# A nanobody on the helices and loops of a methyltransferase

The surface we are looking at is a patch of helices, rich in charged side chains, bordered by loops and short stretches of strand. It belongs to a class I SAM-dependent methyltransferase from Burkholderiaceae, and our binder, a nanobody, lies across it.

Here is the target: MDKAEFDSFADEYLALHTKNISASGEGPAFFAEYKIRDIAEEMERRNAVPARMLDFGAGVGTSVPWVRQYLPAAQLTCADVSERSLELAKSRFADDARFVHFDGRTLPFEPGEFDLAYAMCVFHHIDHAEHVSLLRELHRVVGARGTLVIFEHNPYNPLTVRAVNTCEFDVNARLITASRMQRACRDAGFTDVQVRYRIFFPHALAALRPLEKYLTHVPLGAQYAVYATGA

And here is the starting nanobody: EVQLVESGGGVVQPGGSLRLSCAASGFTVSKVIMSWVRQAPGKGPEWVSYIFPFLGTTRYADSVKGRFTISRDNSKNTLYLQMNSLRPEDTALYYCAKPVRRRWNELYWLSSQGTLVTVSS

Backbone model:
Amino acid sequence: MDKAEFDSFADEYLALHTKNISASGEGPAFFAEYKIRDIAEEMERRNAVPARMLDFGAGVGTSVPWVRQYLPAAQLTCADVSERSLELAKSRFADDARFVHFDGRTLPFEPGEFDLAYAMCVFHHIDHAEHVSLLRELHRVVGARGTLVIFEHNPYNPLTVRAVNTCEFDVNARLITASRMQRACRDAGFTDVQVRYRIFFPHALAALRPLEKYLTHVPLGAQYAVYATGA
Amino acid sequence: EVQLVESGGGVVQPGGSLRLSCAASGFTVSKVIMSWVRQAPGKGPEWVSYIFPFLGTTRYADSVKGRFTISRDNSKNTLYLQMNSLRPEDTALYYCAKPVRRRWNELYWLSSQGTLVTVSS
Repeated sequence: MDKAEFDSFADEYLALHTKNISASGEGPAFFAEYKIRDIAEEMERRNAVPARMLDFGAGVGTSVPWVRQYLPAAQLTCADVSERSLELAKSRFADDARFVHFDGRTLPFEPGEFDLAYAMCVFHHIDHAEHVSLLRELHRVVGARGTLVIFEHNPYNPLTVRAVNTCEFDVNARLITASRMQRACRDAGFTDVQVRYRIFFPHALAALRPLEKYLTHVPLGAQYAVYATGA
Repeated sequence: EVQLVESGGGVVQPGGSLRLSCAASGFTVSKVIMSWVRQAPGKGPEWVSYIFPFLGTTRYADSVKGRFTISRDNSKNTLYLQMNSLRPEDTALYYCAKPVRRRWNELYWLSSQGTLVTVSS
């Protein structure tokens, strides 16, 4: 990929990602940092130090600097179907993570290779019919007692009254309800599948964000996180 | 430049107490997992204690639980180990450490030089 092609891809990716999250008043870096801090704090609460972590659908590596900052003991592997995205990520973060291409169906890792895997807003790009099979692959590579964390957009976003009034979430196709994600995780073999809602306050109200820890079961956050345990 | 400088070692009788300090520069101790490690003469290194960055959760080796306390003072960027009820088997070189990742597959524990603690009558 030449420089012009590389720059065009990066600009297109950032523009799309920024447009999708601009209602909160925060940029893409904030959302990546927020998610990695969420993982790090939960692992601390569990008295765990994840040694081997997988970023499933890592894209251009937006999570990498935050894993290095908040989970510096973790060995990070980034997997994605886009070789172009991984080349960009590798050019920026080669010393901070391993970058691995996969075919979108089978993860090229051994069973139990990771203590924790996370997916940050990945599954809404994947056909719903393929969710369980990919979650089975994640279950295989995480192993028993390992942790899976999935972050997705909440289709019940409080800024969209008309979206709340739609009768069928399948018509709004790309978004996945927390209930559907929980079922898919259980169908794939995960246990203790918990949902926590996140990102309630936009940047203009950022001073109120410390209160979000008391709102995690209120289904109005802009995103949700699913925490699941391998069996 | 990242540096760890510890102090507070010495000779103490069994049942006595010492407090070790580890002054850090080049990074913030409250933003990274920090640890105390000891190495007795002729033995390999042994993890003594950890302190986690977000909630300040602490963990201890079974051999020191109830007797040692890890803590930090964020205003001084300093890590501490309070050692009480010391025993002869606690005699070791003590040092503090933090994780540093050189490469994706290479974890390195940056450590201080160490301060000798001798527990004897």

All structures and binding effects here are predictions, not measurements, and may be mistaken. Numbering runs sequentially along each chain, without an antibody scheme. Each step makes a mutation in the best nanobody so far, which we call the parent.

## 1. Arg59→Ser

We begin with Arg59, which rests against the target's loop residue Asn47 and hydrogen-bonds to its backbone. Serine brings a predicted gain, and we keep it. Ser59 makes its own hydrogen bond to Asn47, and a short polar side chain probably fits here more easily than a long, flexible one.

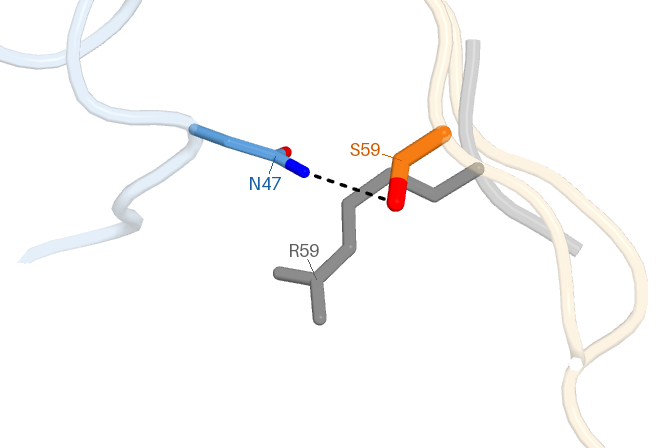
Arg59→Ser beside target Asn47, with the old side chain gray, the new one orange and the target blue. In every panel, a dashed line is a polar contact in that particular model; the text goes by what most predictions agree on, which may be fewer bonds.

## 2. Thr57→Lys

Thr57 only grazes the target's Glu44 in this parent. With lysine, predicted binding is essentially unchanged, so threonine stays. Lys57 lies along target Glu44 and Arg45, hydrogen-bonding through its backbone to the former and reaching the backbone of the latter. These extra contacts bring no evident benefit.

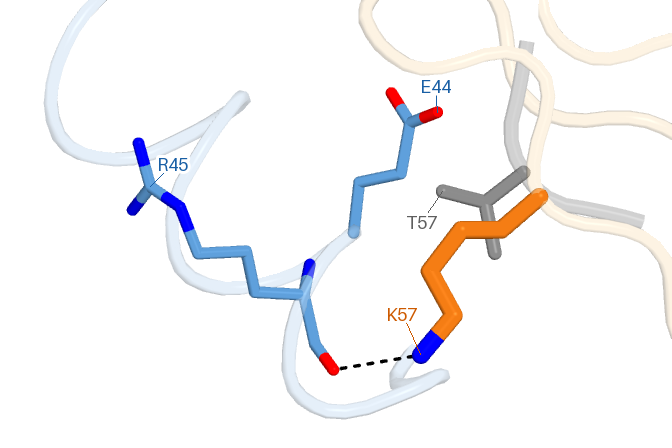
Thr57→Lys with target Glu44 and Arg45.

## 3. Arg101→Phe

Now take Arg101, which hydrogen-bonds to the target's backbone at Pro72, Ala73 and Ala74. It also leans on target Gln75, while its own backbone bonds to target Arg68. Phenylalanine causes a large predicted loss, and the nanobody can no longer be placed reliably. A likely reason is that the ring has no hydrogen-bond donors for backbone carbonyls.

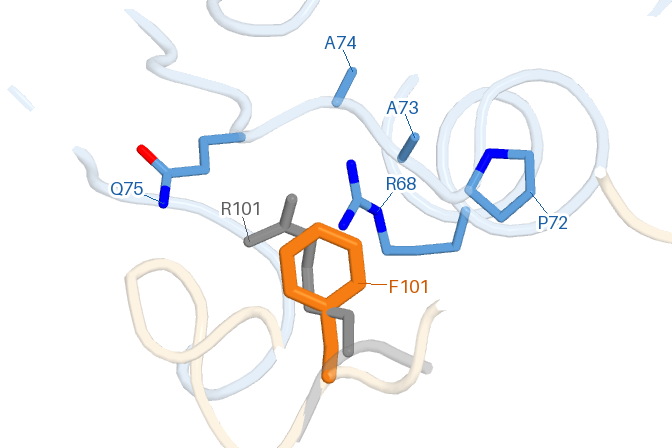
Arg101→Phe among target Arg68, Pro72, Ala73, Ala74 and Gln75.

## 4. Phe52→Trp

Phe52 nestles against the target's Glu44, Asn47, Ala48 and Val49, where a helix gives way to a loop. What does tryptophan do? The predicted loss is large. No dependable structure of the complex emerges, so we can only infer that the bigger ring crowds this corner.

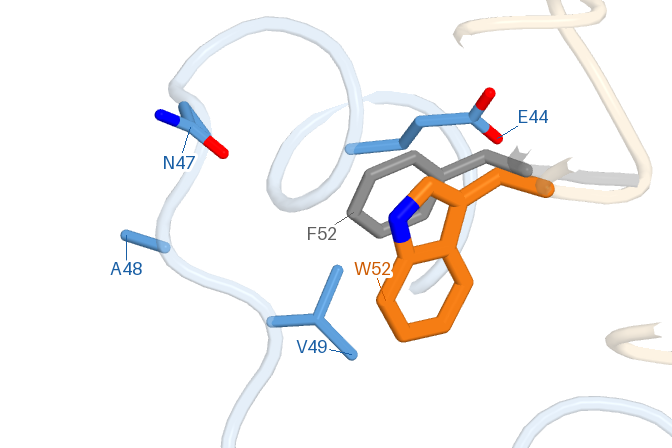
Phe52→Trp against target Glu44, Asn47, Ala48 and Val49.

## 5. Phe54→Asp

Phe54 covers the target's helical residues Arg37, Ala40, Glu41 and Tyr70, and its backbone hydrogen-bonds to target Glu44. Swapping in aspartate gives a large predicted loss, with the binding arrangement left uncertain. We have presumably removed useful nonpolar surface while putting a negative charge near glutamates.

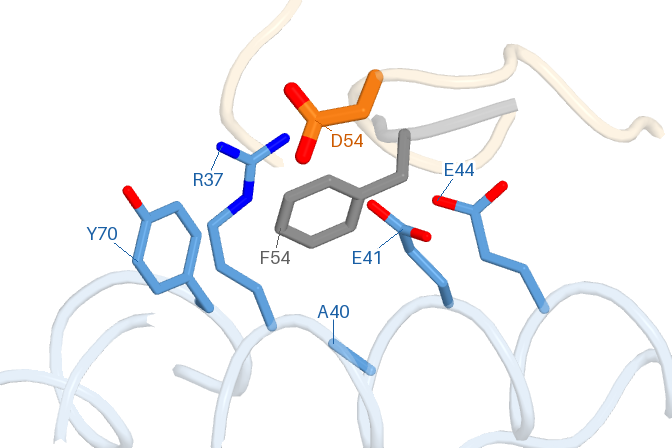
Phe54→Asp laid onto the parent's pose, with target Arg37, Ala40, Glu41, Glu44 and Tyr70.

## 6. Pro53→Arg

Next door, Pro53 just brushes the target's Glu44. Arginine yields a predicted gain, and this variant becomes the parent. Arg53 rests on target Tyr70, and its backbone hydrogen-bonds to Glu44. Proline lacks the amide hydrogen for such a bond, so both backbone and side chain may contribute.

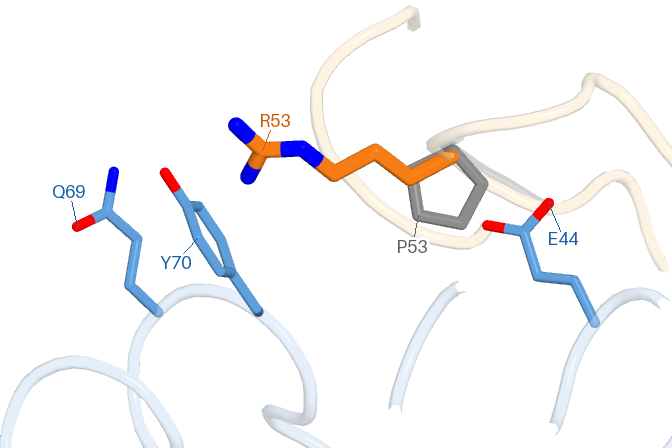
Pro53→Arg near target Glu44, Gln69 and Tyr70.

## 7. Arg101→Leu

In our new parent, Arg101 hydrogen-bonds to the backbone of target Ala74 and touches target Gln75. Putting leucine there leads to a large predicted loss and no trustworthy placement. Leucine can mimic part of arginine's hydrocarbon stem, so the missing reach and polar tip are the likely trouble.

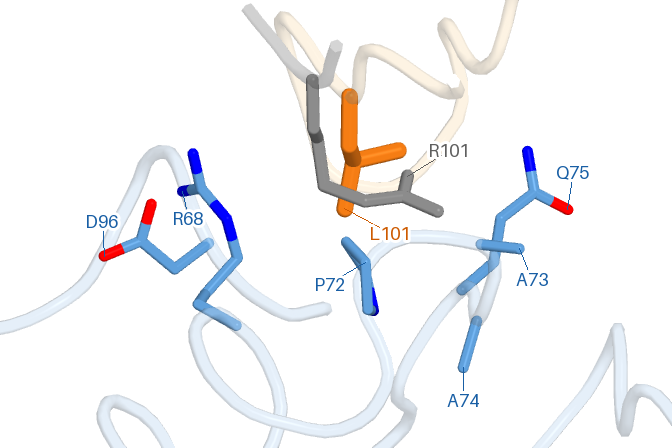
Arg101→Leu with target Arg68, Pro72 through Gln75, and Asp96.

## 8. Phe54→Trp

Back at Phe54, still seated on target Arg37, Ala40, Glu41 and Tyr70, we try tryptophan. The result is a large predicted loss, and the complex has no well-defined arrangement. Being aromatic is apparently not enough, and the double ring may be too bulky.

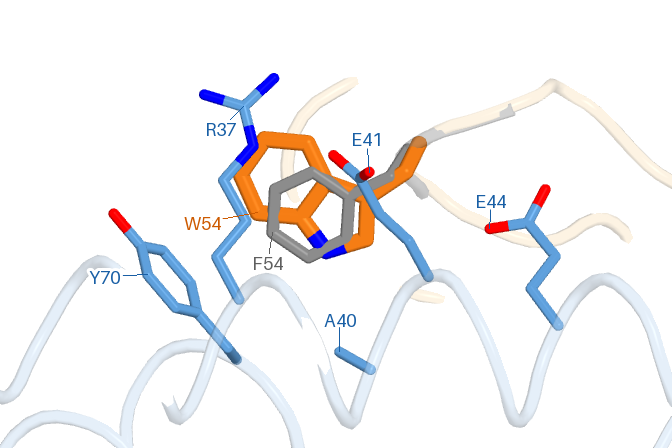
Phe54→Trp facing target Arg37, Ala40, Glu41, Glu44 and Tyr70.

## 9. Phe54→Thr

Suppose threonine takes the ring's place on those same helices. A large predicted loss follows. Thr54 still touches target Arg37 and Glu41 and adds a side-chain hydrogen bond to target Glu44, but it lets go of the target's Ala40 and Tyr70. Nearby bonds shift too, with the binder's Arg53 losing its link to Glu44 and its Gly56 gaining one. New hydrogen bonds seem a poor substitute for the ring's packing.

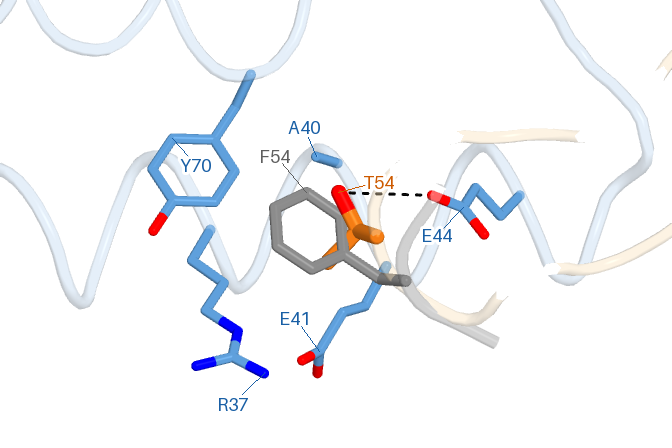
Phe54→Thr alongside target Arg37, Ala40, Glu41, Glu44 and Tyr70.

## 10. Phe54→Leu

And leucine, in place of the ring that spans target Arg37, Ala40, Glu41 and Tyr70? This is a predicted loss, though milder than the others so far at this position. Leu54 reaches all those residues and retains the backbone bond to target Glu44. The contacts alone don't explain the loss, but a flat ring may fit more closely than a branched chain.

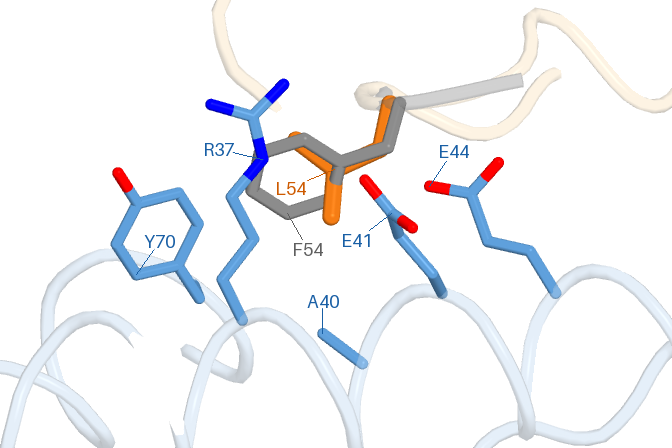
Phe54→Leu amid target Arg37, Ala40, Glu41, Glu44 and Tyr70.

## 11. Leu55→Asn

Leu55 lies across the target's Glu41, Glu44 and Arg45, with a backbone hydrogen bond to Glu44. Asparagine, similar in size but polar, produces a large predicted loss and no reliable model of the complex. Charged residues have hydrocarbon stems, and leucine probably packs against these in a way an amide cannot.

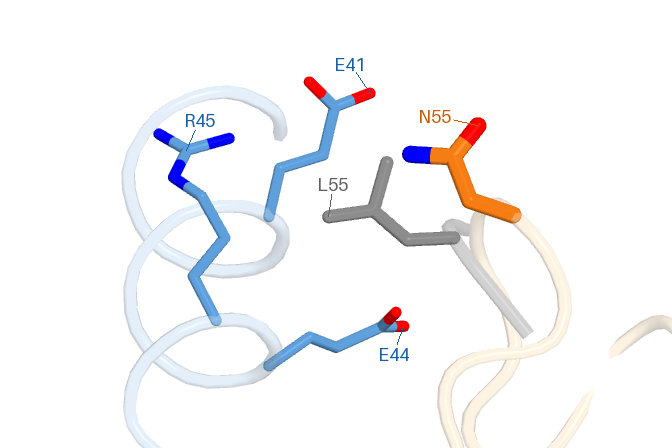
Leu55→Asn by target Glu41, Glu44 and Arg45.

## 12. Arg101→Phe

We revisit phenylalanine at 101, now in a parent carrying Arg53, where Arg101 meets target Gln75 and bonds to the backbone of target Ala74. Once more the predicted loss is large and the nanobody's position uncertain. The need for arginine's polar tip appears to hold in both backgrounds.

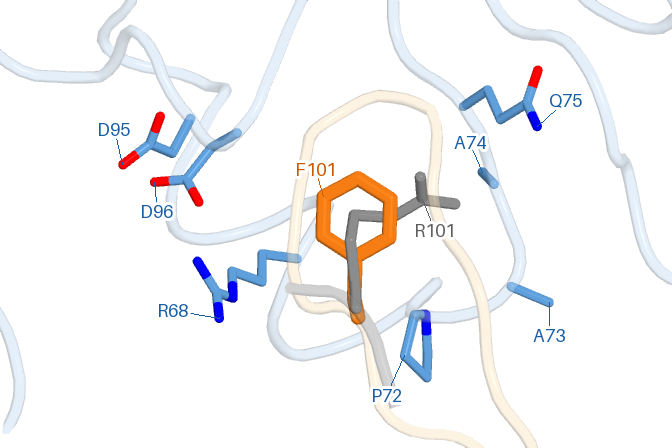
Arg101→Phe with target Arg68, Pro72 through Gln75, Asp95 and Asp96.

## 13. Phe54→Ser

Here serine replaces Phe54, the ring resting on target Arg37, Ala40, Glu41 and Tyr70. We see a large predicted loss. Ser54 keeps only the backbone bond to target Glu44, while the binder's Thr57 gains a bond to that glutamate and its Arg53 loses one. Serine is probably too small and polar to cover the patch.

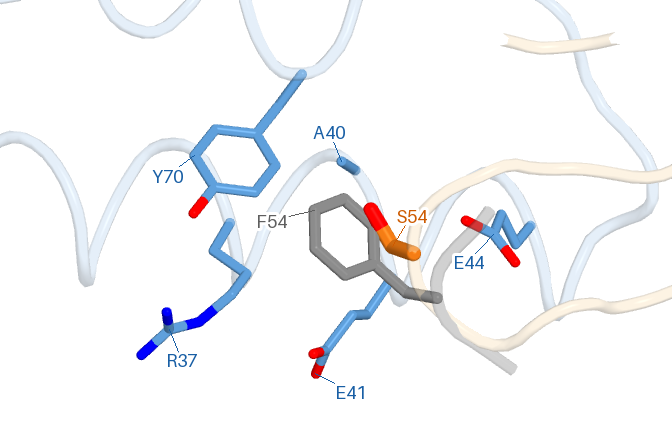
Phe54→Ser opposite target Arg37, Ala40, Glu41, Glu44 and Tyr70.

## 14. Pro99→Trp

Pro99 sits against the target's loop residues Pro72 and Ala73. Mutating it to tryptophan comes with a large predicted loss. Trp99 touches only Ala73, and hydrogen bonds rearrange elsewhere, including the loss of binder Arg53's bond to target Glu44. That suggests the bulky ring nudges the whole nanobody.

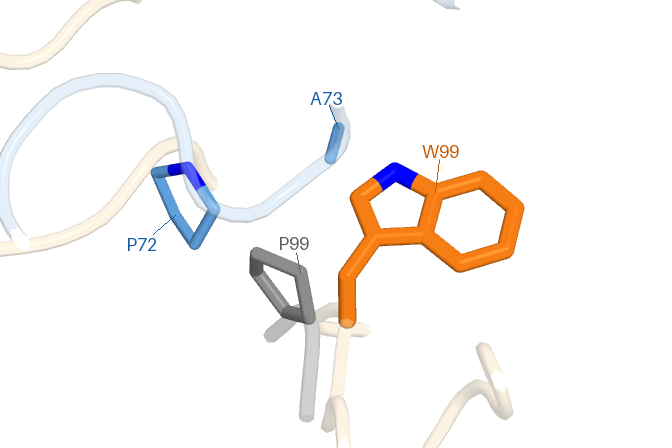
Pro99→Trp next to target Pro72 and Ala73.

## 15. Leu107→Val

Leu107 touches the target's Ala73, and we shorten it to valine. This earns a predicted gain and is carried forward. Val107 meets both Ala73 and target Gln75, and binder Arg101 now rests on target Asp96, although binder Ser59 gives up its hydrogen bond to target Asn47. The compact side chain may let this side of the interface settle closer.

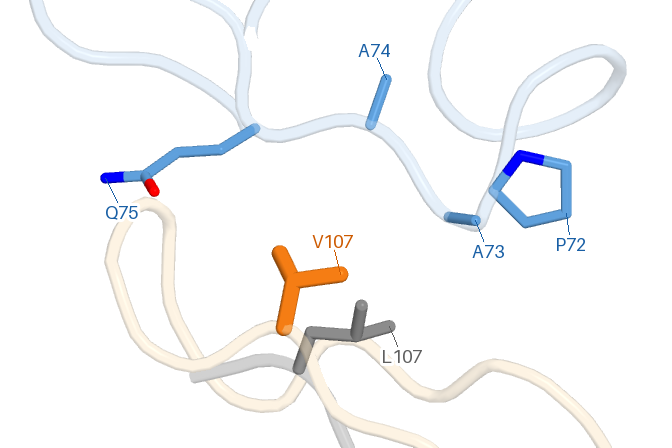
Leu107→Val beside target Pro72, Ala73, Ala74 and Gln75.

## 16. Ile33→Phe

Ile33 leans on the target's Val49. With phenylalanine we get a large predicted loss. Phe33 still meets Val49, but binder Leu55, Arg101 and Val107 come away from target Glu41, Asp96 and Gln75, respectively. Ser59 and Arg101 of the binder pick up hydrogen bonds, yet these apparently cannot offset the packing disturbed by the larger ring.

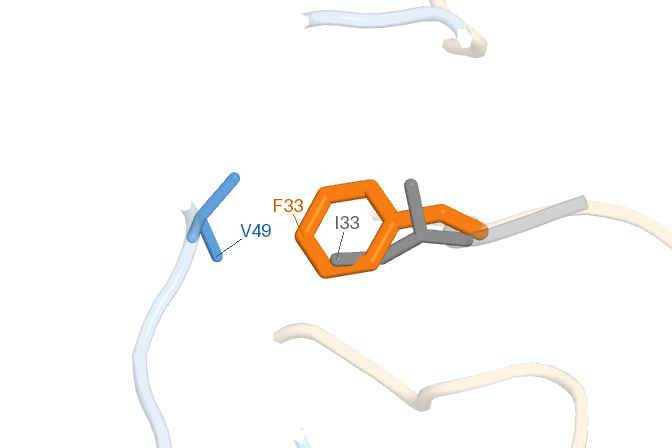
Ile33→Phe with target Val49.

## What this surface asks of a binder

The best design of the series carries Pro53→Arg/Arg59→Ser/Leu107→Val. It shows a large predicted gain over the start, and its interface is modelled with confidence.

Here is its sequence: EVQLVESGGGVVQPGGSLRLSCAASGFTVSKVIMSWVRQAPGKGPEWVSYIFRFLGTTSYADSVKGRFTISRDNSKNTLYLQMNSLRPEDTALYYCAKPVRRRWNEVYWLSSQGTLVTVSS

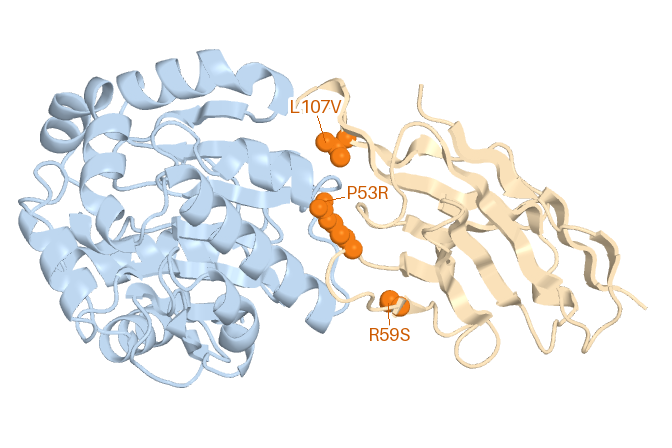
The final complex, with the target pale blue, the nanobody pale orange and the side chains that differ from the start as orange spheres.

Over the helices, the predictions favor phenylalanine at binder positions 52 and 54 and leucine at 55, with the backbone of 53 through 55 hydrogen-bonding to target Glu44. They prefer arginine to proline at 53, where it rests on target Tyr70 and bonds to the backbone of target Gln69, and a small serine to arginine at 59.

Along the loops and strands, they favor compact nonpolar residues in the binder, namely Ile33, Pro99 and Val107, together with Arg101 to hydrogen-bond to the target's backbone. The binder's Trp104 lies on target Gln75, Ala97 and Arg98, but no mutation tests its importance.

The predictions argue against bigger rings at binder positions 33, 52, 54 and 99, small polar residues at 54 and 55, and nonpolar ones at 101. For all its charges, this surface seems to want well-fitted nonpolar side chains, and added hydrogen bonds do not make up for losing that fit.